# A nanobody against a putative ABC transporter from Magnetofaba australis

Target sequence: MRNLSAHAEYGNGALFQGVSFELNPGESLAITAPEGGGKSHLLRLLAGLETPSAGEILLDGRPIASIAEPIRARRLGVVFSQPWEQFIAHDPWREVAMGVLAQGVESEALKQRVTQALQQTPLPQSLWRAPLERLSHGQAYWVMFAAALAMQPALLLLDEPGALLSETGEAHLVDLLHAQPQMARIVFTSRAARAQRMAAKHLSLGEGLGETNVK

Starting nanobody, numbered sequentially along the chain: QVQLQESGGGLVQAGGSLTLSCAVSGLTLDYYIFGWFRQAPGKEREFVAAISWLLGNAYYTDSVKGRFTISRDNAKNTVFLQMNSLKPEDTAVYYCAAVSIYFGRLGTKPENMQYWGQGTQVTVSS

Computed backbone of the complex, before any changes:
Amino acid sequence: MRNLSAHAEYGNGALFQGVSFELNPGESLAITAPEGGGKSHLLRLLAGLETPSAGEILLDGRPIASIAEPIRARRLGVVFSQPWEQFIAHDPWREVAMGVLAQGVESEALKQRVTQALQQTPLPQSLWRAPLERLSHGQAYWVMFAAALAMQPALLLLDEPGALLSETGEAHLVDLLHAQPQMARIVFTSRAARAQRMAAKHLSLGEGLGETNVK
Amino acid sequence: QVQLQESGGGLVQAGGSLTLSCAVSGLTLDYYIFGWFRQAPGKEREFVAAISWLLGNAYYTDSVKGRFTISRDNAKNTVFLQMNSLKPEDTAVYYCAAVSIYFGRLGTKPENMQYWGQGTQVTVSS
């Protein structure tokens, strides 16, 4: 049974790119490309936020563009590279609670989900109610990651994960990702070393002549 | 299927007020951020205000803070922009737009919007 099947072409002006891969439950994939190599566009396609030029992207066997947002949001999480640009709430607790509240979870069950998600991160409990503006970039990244985890997605899309973290923080993130055996993930990064640490399967997006495919 | 329908535009004297409305259909609103953007002749479309449907948190561009208020009405599936103390430089076509909650505050950028309304003209005479 597949979480995601992508056999599609997409364009950006005069350039067309193709992708072809399958991702099963619990599997991990790193997609590498140089800066400006189309990672953001592909991420949006795989999230169902844009439509491919040709072919199709299937989530759980269904065209992802046809899946209503409440259903897609329970299956799919997205963590962009800049948490300050992704935040909606004003403090970590409410930011992590937001998606869980949208699922209709309330009261003690909500508290337990938010607490569990935040406790998996190195964010100190003393900061859980602090204004987001007081957080370091790495602490802010942990809030966004916890918000995605609290929604319990089957597939997580990660844009340059760990780029804002210290070496120790990135190691914690790698361990946390590996501790999610049921959650598939796709890591988008320009860094080959990050790709190797965070995913078992790899795909390179090529631009122009002379690029080699990653095995 | 997804529709964003603006209304409430028109001609108003400087210092006056207008309320813009955006009726939304075809979306589960809690999963979206809604924004108002405007485009004056010969200029690029620019962010004015945004609101998360779920939390009600509002964000504004600096030039409208204290004068404009964005809000939503759950019963009517409608987003509003109350514009007070209007100035001639507020003259533009105003667009309602929506983007997935995944984008958060990135929903202040026109290139990230998934859905757009047709626009409504606001003209502020001196």

Every statement about binding here, like every structure, comes from computation rather than measurement.

## The binder's loops and the target's helical face

When Y32W and R105S are put into the binder, predicted affinity falls. In CDR1, Trp32 lies against target Glu69 as tyrosine did. In CDR3, Arg105 packs against target Glu85 and shares a backbone hydrogen bond with it, whereas serine only rests on neighboring Gln86. The binder also shifts, so the lost hold on Glu85 is just one possible cause. The starting design remains the parent, the best design so far and the basis for the next step.

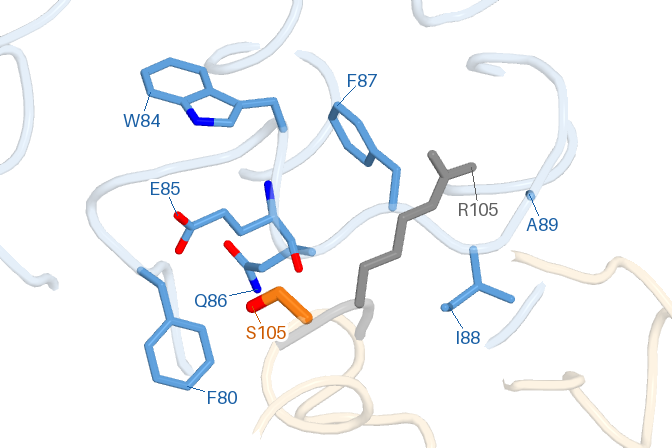
R105S near target Glu85 and Gln86, with the old side chain gray, the new one orange and target residues blue. Here and below, any dashes link polar atoms that lie close in one sampled model; the text follows the consensus of the predictions, so the two can differ.

For the D30N, L54I variant, predicted binding improves. Asp30 in CDR1 has no lasting contact, but neutral asparagine settles against target Ala102. In CDR2, Leu54 touches Met98, while isoleucine also reaches Leu101 and Ala102, plausibly covering this hydrophobic helical patch better. Binder Lys109 gains a salt bridge to target Glu85 as well. Both mutations are carried forward.

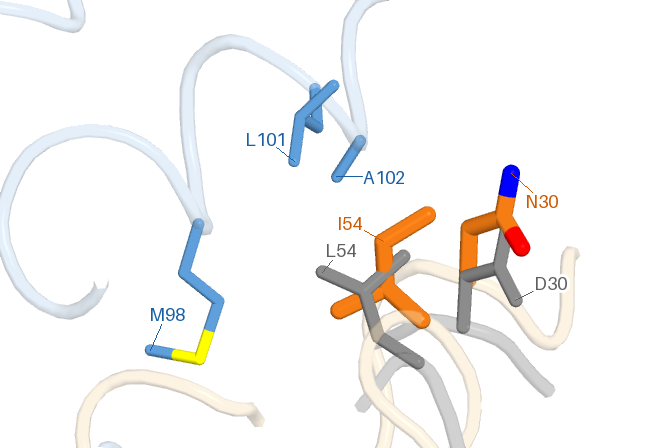
L54I and D30N beside target Met98, Leu101 and Ala102.

When Y31W and L106I are introduced into the parent, predicted binding holds steady. Trp31 keeps the tyrosine's contacts with target Glu69, Pro70, Ala73 and Ala102 and extends to Gln103 and Met151, although binder Asn30 leaves Ala102. Ile106 in CDR3 reproduces leucine's contacts with target Phe80 and Glu85. The wider footprint brings no net gain, and the parent stays.

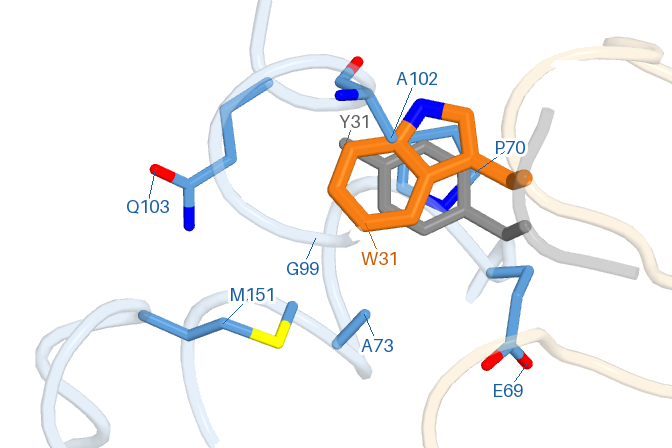
Y31W among target Glu69, Pro70, Ala73, Ala102, Gln103 and Met151.

Under Y31N, N57D and G107L, binding is predicted to be better. Asn31 gives up the ring's packing and only grazes target Pro70 and Ala102, and the binder repositions. In CDR2, Asp57 trades asparagine's hydrogen bond to the target's Ile88 backbone for one to the His90 backbone, and forms a salt bridge with Arg94. In CDR3, Leu107 replaces a glycine with no steady contact, packing on target Gln86 and Ile88 and bonding backbone to backbone with Glu85.

These new anchors probably outweigh the lost ring, though no single mutation can take the credit. All three enter the parent.

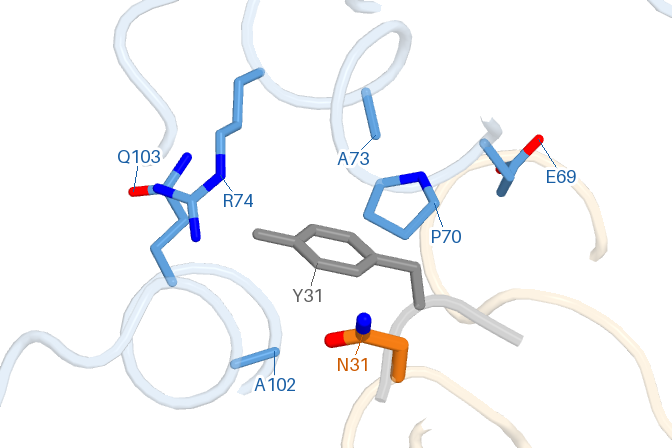
Y31N near target Glu69, Pro70, Ala73 and Ala102.

## The target loop around Ile88 and its surroundings

With I54F, Y102F and L106G in the binder, predicted affinity falls sharply. Phe54 keeps target Leu101 but loses Ala102, suggesting that a flat ring fits this patch poorly. In CDR3, Phe102 lacks tyrosine's hydroxyl and exchanges target Met151 for Gln103 while staying on Ala73. Gly106 all but abandons leucine's contact with target Gln86. The mutations' costs cannot be separated, and none is kept.

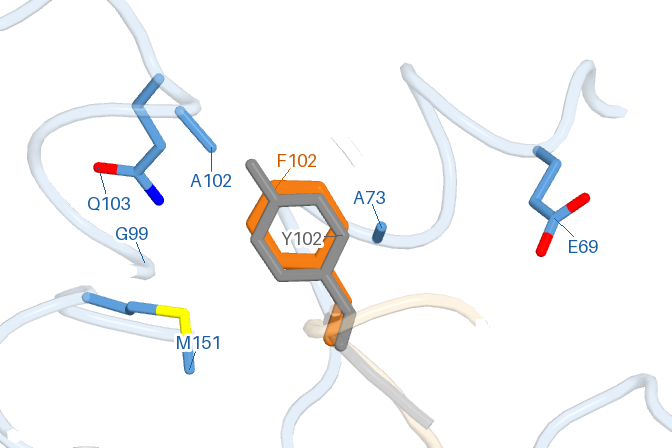
Y102F beside target Ala73, Gln103 and Met151.

For the D57N, L107A variant, computed binding deteriorates. Asn57 still hydrogen-bonds to target Arg94, but it has no charge for a salt bridge and loses the His90 backbone bond. Ala107 is too short to replace leucine's packing and only brushes target Glu85 and Ile88. The hold on this loop loosens at both positions, and the parent is retained.

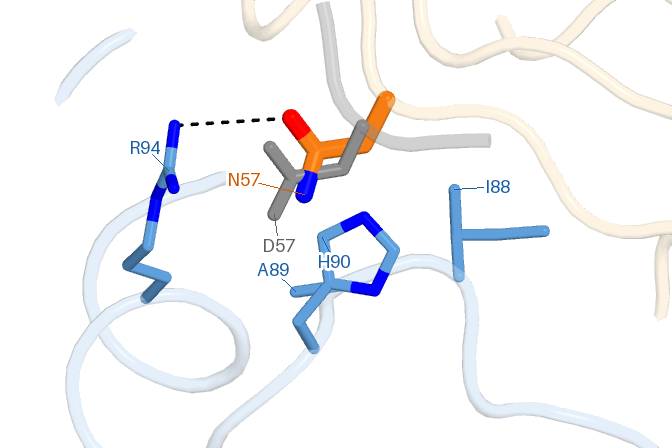
D57N near target Ala89, His90 and Arg94.

When L55N and D57I are introduced, predicted binding declines steeply. Leu55 in CDR2 nestles against target Ala89, Arg94 and Met98, whereas polar asparagine only skims Met98 and Leu101. Ile57 packs on target Ile88 and Ala89 but cannot make aspartate's polar bonds. Swapping the polar and hydrophobic characters of these positions appears to mismatch the surface, and the variant is dropped.

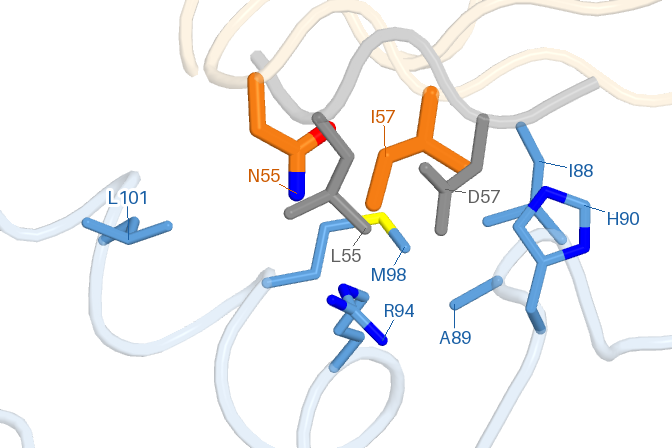
D57I and L55N facing target Ile88, Ala89, His90, Arg94 and Met98.

Under S52Y and F103M, predicted binding is much worse. Ser52 in CDR2 sits against target Ile88; tyrosine keeps that contact, reaches Met98 and hydrogen-bonds to Glu95. In CDR3, Phe103 lies on target Leu49, Ala73, Leu76 and Val78, while methionine keeps only Leu76 and adds Ala47. The bulk at 52 may disturb the seating of CDR2, since binder Leu55 leaves target Ala89. Neither mutation is kept.

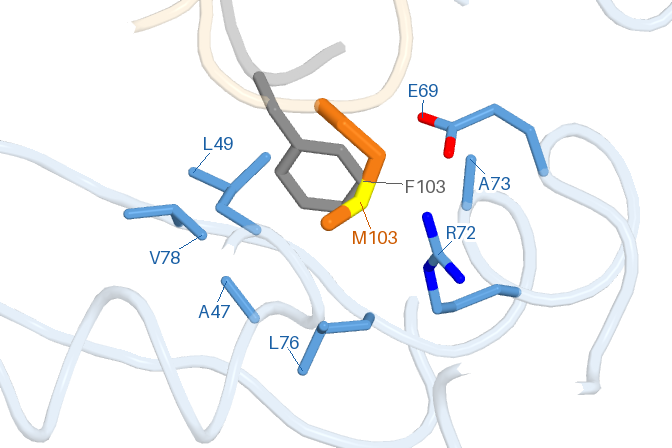
F103M among target Ala47, Leu49, Ala73, Leu76 and Val78.

Putting I54L and L107G into the binder lowers predicted affinity greatly. Leu54 touches target Leu101 and Ala102 just as isoleucine does. Gly107, however, loses the Ile88 packing and the Glu85 backbone bond, and scarcely meets Gln86. Together with the alanine variant, this suggests that position 107 needs a substantial side chain against the target loop. The parent stays.

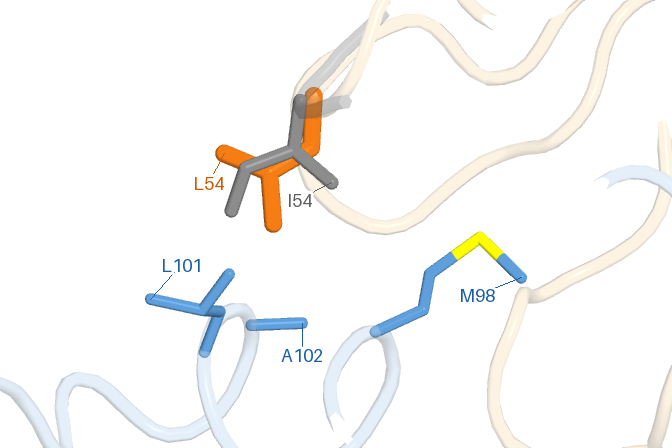
I54L beside target Met98, Leu101 and Ala102.

For the S52F, F103N variant, predicted binding deteriorates severely. No reliable arrangement of the complex emerges, so contacts cannot explain the result. The mutations put another large ring where Ser52 meets target Ile88, and a polar amide where Phe103 meets a hydrophobic patch. Crowding at 52 would fit both this step and the tyrosine variant, but remains an inference. The pair is discarded.

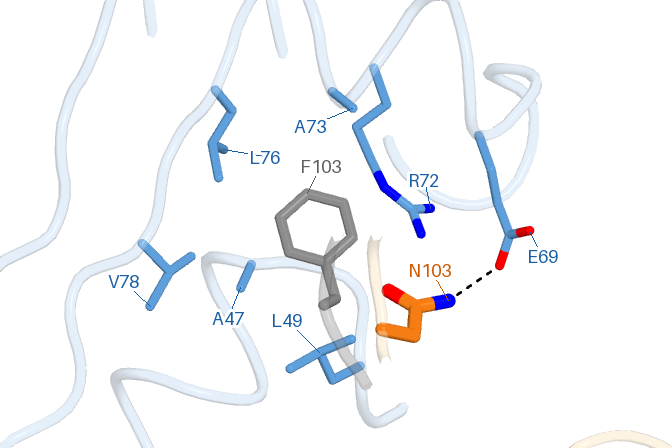
F103N with target Leu49, Ala73, Leu76 and Val78.

## The target surfaces near Leu49 and Arg94

When L55H and F103W are introduced into the parent, predicted binding declines. His55 keeps target Met98 but loses Ala89 and Arg94, and binder Asp57 loses its bond to the His90 backbone. Trp103 retains target Leu49 and Val78 while trading Ala73 and Leu76 for Arg44 and Ala47. The larger ring evidently does not make up for the looser CDR2, and the parent stands.

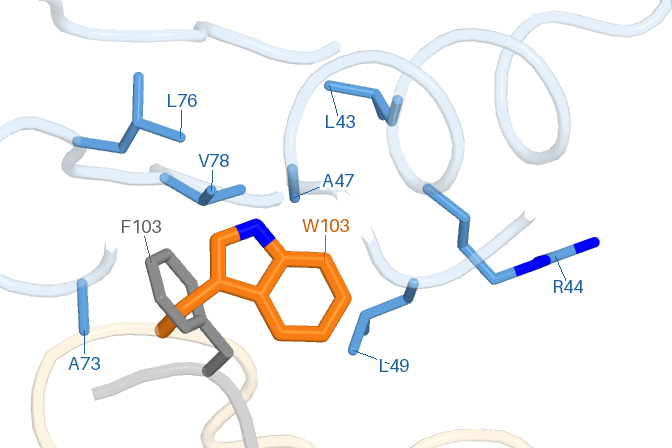
F103W near target Arg44, Ala47, Leu49 and Val78.

Under N31V and R105K, predicted binding is essentially unaffected. Val31 rests on target Pro70, which asparagine only grazes. Lys105 preserves arginine's positive charge, its salt bridge to target Glu95 and its packing on Gln86, and adds a backbone hydrogen bond to Gln86. The two basic side chains seem interchangeable here, and the parent is unchanged.

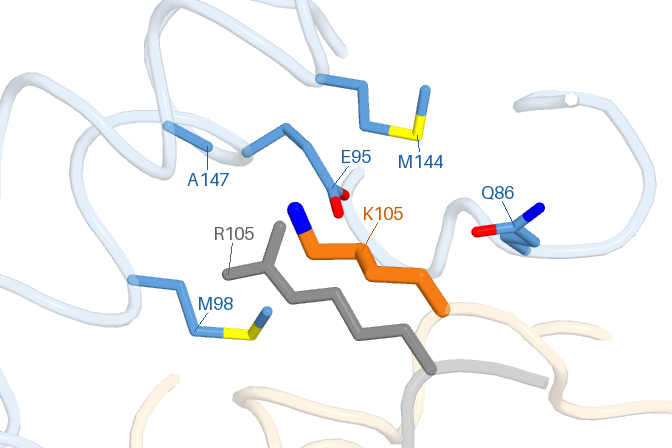
R105K beside target Gln86 and Glu95.

With L55W and R105L in the binder, predicted affinity drops markedly. Trp55 still meets target Arg94 and Met98 but exchanges Ala89 for Leu101. Uncharged Leu105 leaves target Gln86 and Glu95 for Leu49 and Phe80. Either an oversized ring at 55 or the relocation of residue 105 could be responsible, and neither mutation is kept.

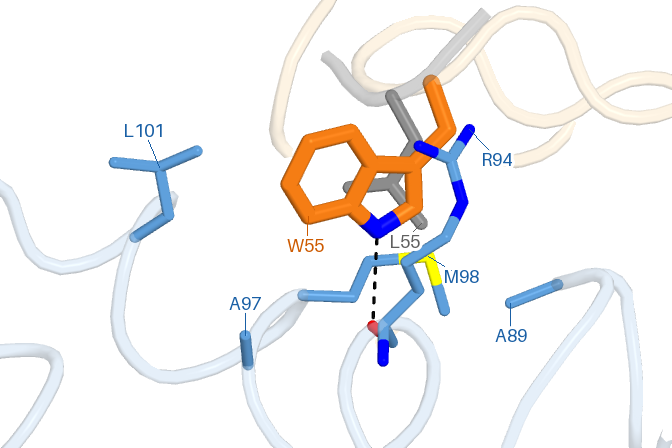
L55W among target Ala89, Arg94, Met98 and Leu101.

For the L55I, D57S variant, predicted binding persists about unchanged. Ile55 keeps only target Met98, and Ser57 lies against Ile88 without the His90 hydrogen bond or the Arg94 salt bridge. The contacts do not explain why these losses cost so little, but the salt bridge is evidently not indispensable. The parent keeps Leu55 and Asp57.

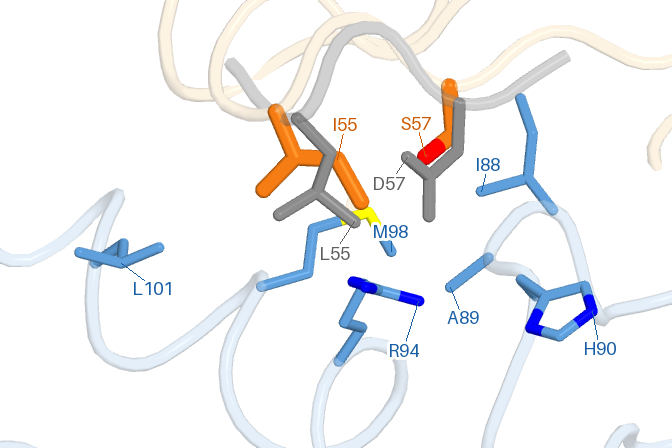
L55I and D57S near target Ile88, His90, Arg94 and Met98.

## CDR3 and the target's Glu69 and Glu85

When F103S and L106G are introduced, predicted binding improves. Ser103 gives up the hydrophobic patch and only brushes target Leu49, Glu69 and Phe80, while Gly106 barely reaches Glu85 and Gln86. Binder Arg105 also loses its salt bridge to target Glu95. In return, binder Tyr102 gains target Glu69 and Pro70, and Asn31 settles on Pro70.

Removing bulk may let CDR3 seat better against this helix. L106G also appears in an earlier, much poorer variant, so its effect cannot be judged apart from its partners. Both mutations are carried forward.

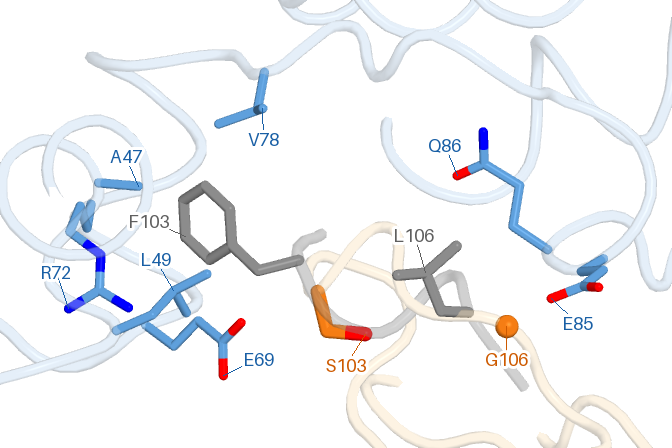
F103S and L106G near target Leu49, Glu69, Glu85 and Gln86.

Under D57E, S100R and Q114N, predicted binding is worse. Glu57 keeps aspartate's bonds to target His90 and Arg94, but binder Leu55 loses its backbone bond to Arg94. In CDR3, Arg100 replaces serine's hydrogen bond to target Glu69 with a salt bridge, yet comes close to the like charge of Arg72. Asn114 loses glutamine's faint touch on Glu69. Repulsion and longer side chains may unsettle the fit, as binder Asn31 and Tyr102 both leave target Pro70. The parent is retained.

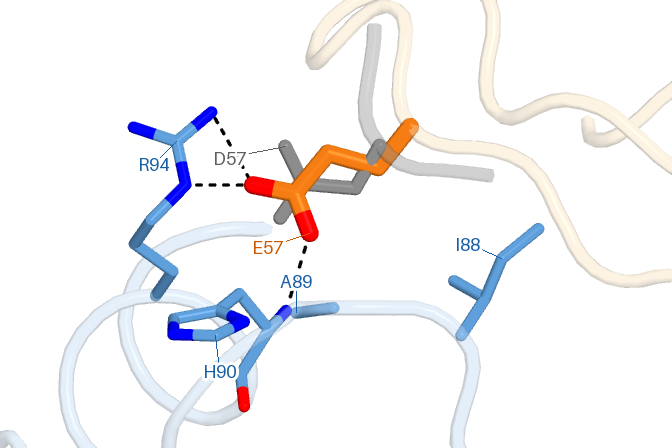
D57E beside target Ala89, His90 and Arg94.

When I51L and G106A are put into the binder, predicted affinity holds. Leu51 in CDR2 only grazes target Ile88, as isoleucine does. The methyl group of Ala106 adds packing on target Glu85, and binder Arg105 reaches Phe80, without net benefit. The parent stays.

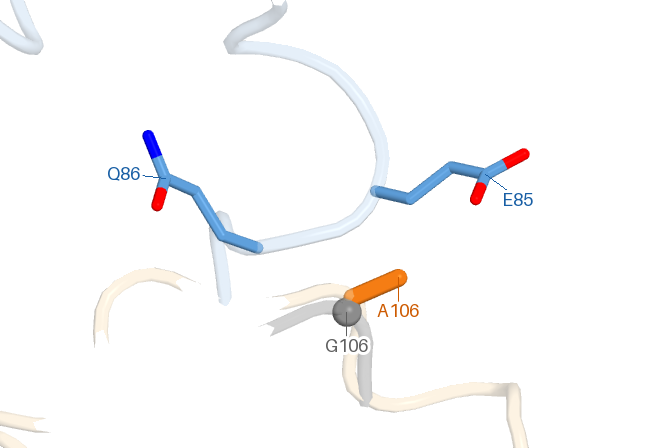
G106A beside target Glu85 and Gln86.

## The whole interface

The best design carries D30N, Y31N, L54I, N57D, F103S, L106G and G107L. Its interface is modelled with confidence, and it is predicted to bind far better than the starting nanobody.

Final sequence: QVQLQESGGGLVQAGGSLTLSCAVSGLTLNNYIFGWFRQAPGKEREFVAAISWILGDAYYTDSVKGRFTISRDNAKNTVFLQMNSLKPEDTAVYYCAAVSIYSGRGLTKPENMQYWGQGTQVTVSS

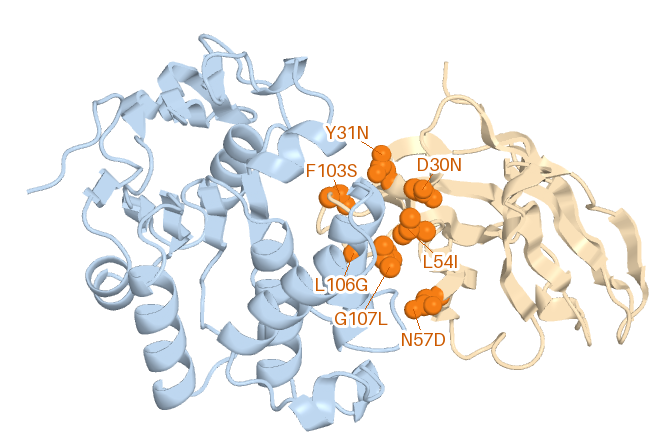
The final complex, with the target pale blue, the binder pale orange and side chains that differ from the start as orange spheres.

Because every step changes several residues, the preferences at single positions are inferences. The predictions favor a hold on the target loop around Ile88, with a sizable hydrophobic side chain such as leucine at binder position 107, a small Ser52, and Lys109 paired with target Glu85. On the target helix bearing Met98, Leu101 and Ala102, they favor branched aliphatic residues: Ile54, Leu55 and Ile101. Asp57 complements target His90 and Arg94, although serine is tolerated alongside Ile55.

Near target Glu69, Pro70 and Ala73, the predictions favor Tyr102 for packing and Ser100 for a hydrogen bond, with no need for a ring at 31. Small residues at 103 and 106 do well together, and 105 does best as arginine or lysine. The changes to avoid, on these predictions, are rings at 52, 54 or 55, a polar residue at 55, a shortened side chain at 107, and a long positive side chain at 100 near target Arg72.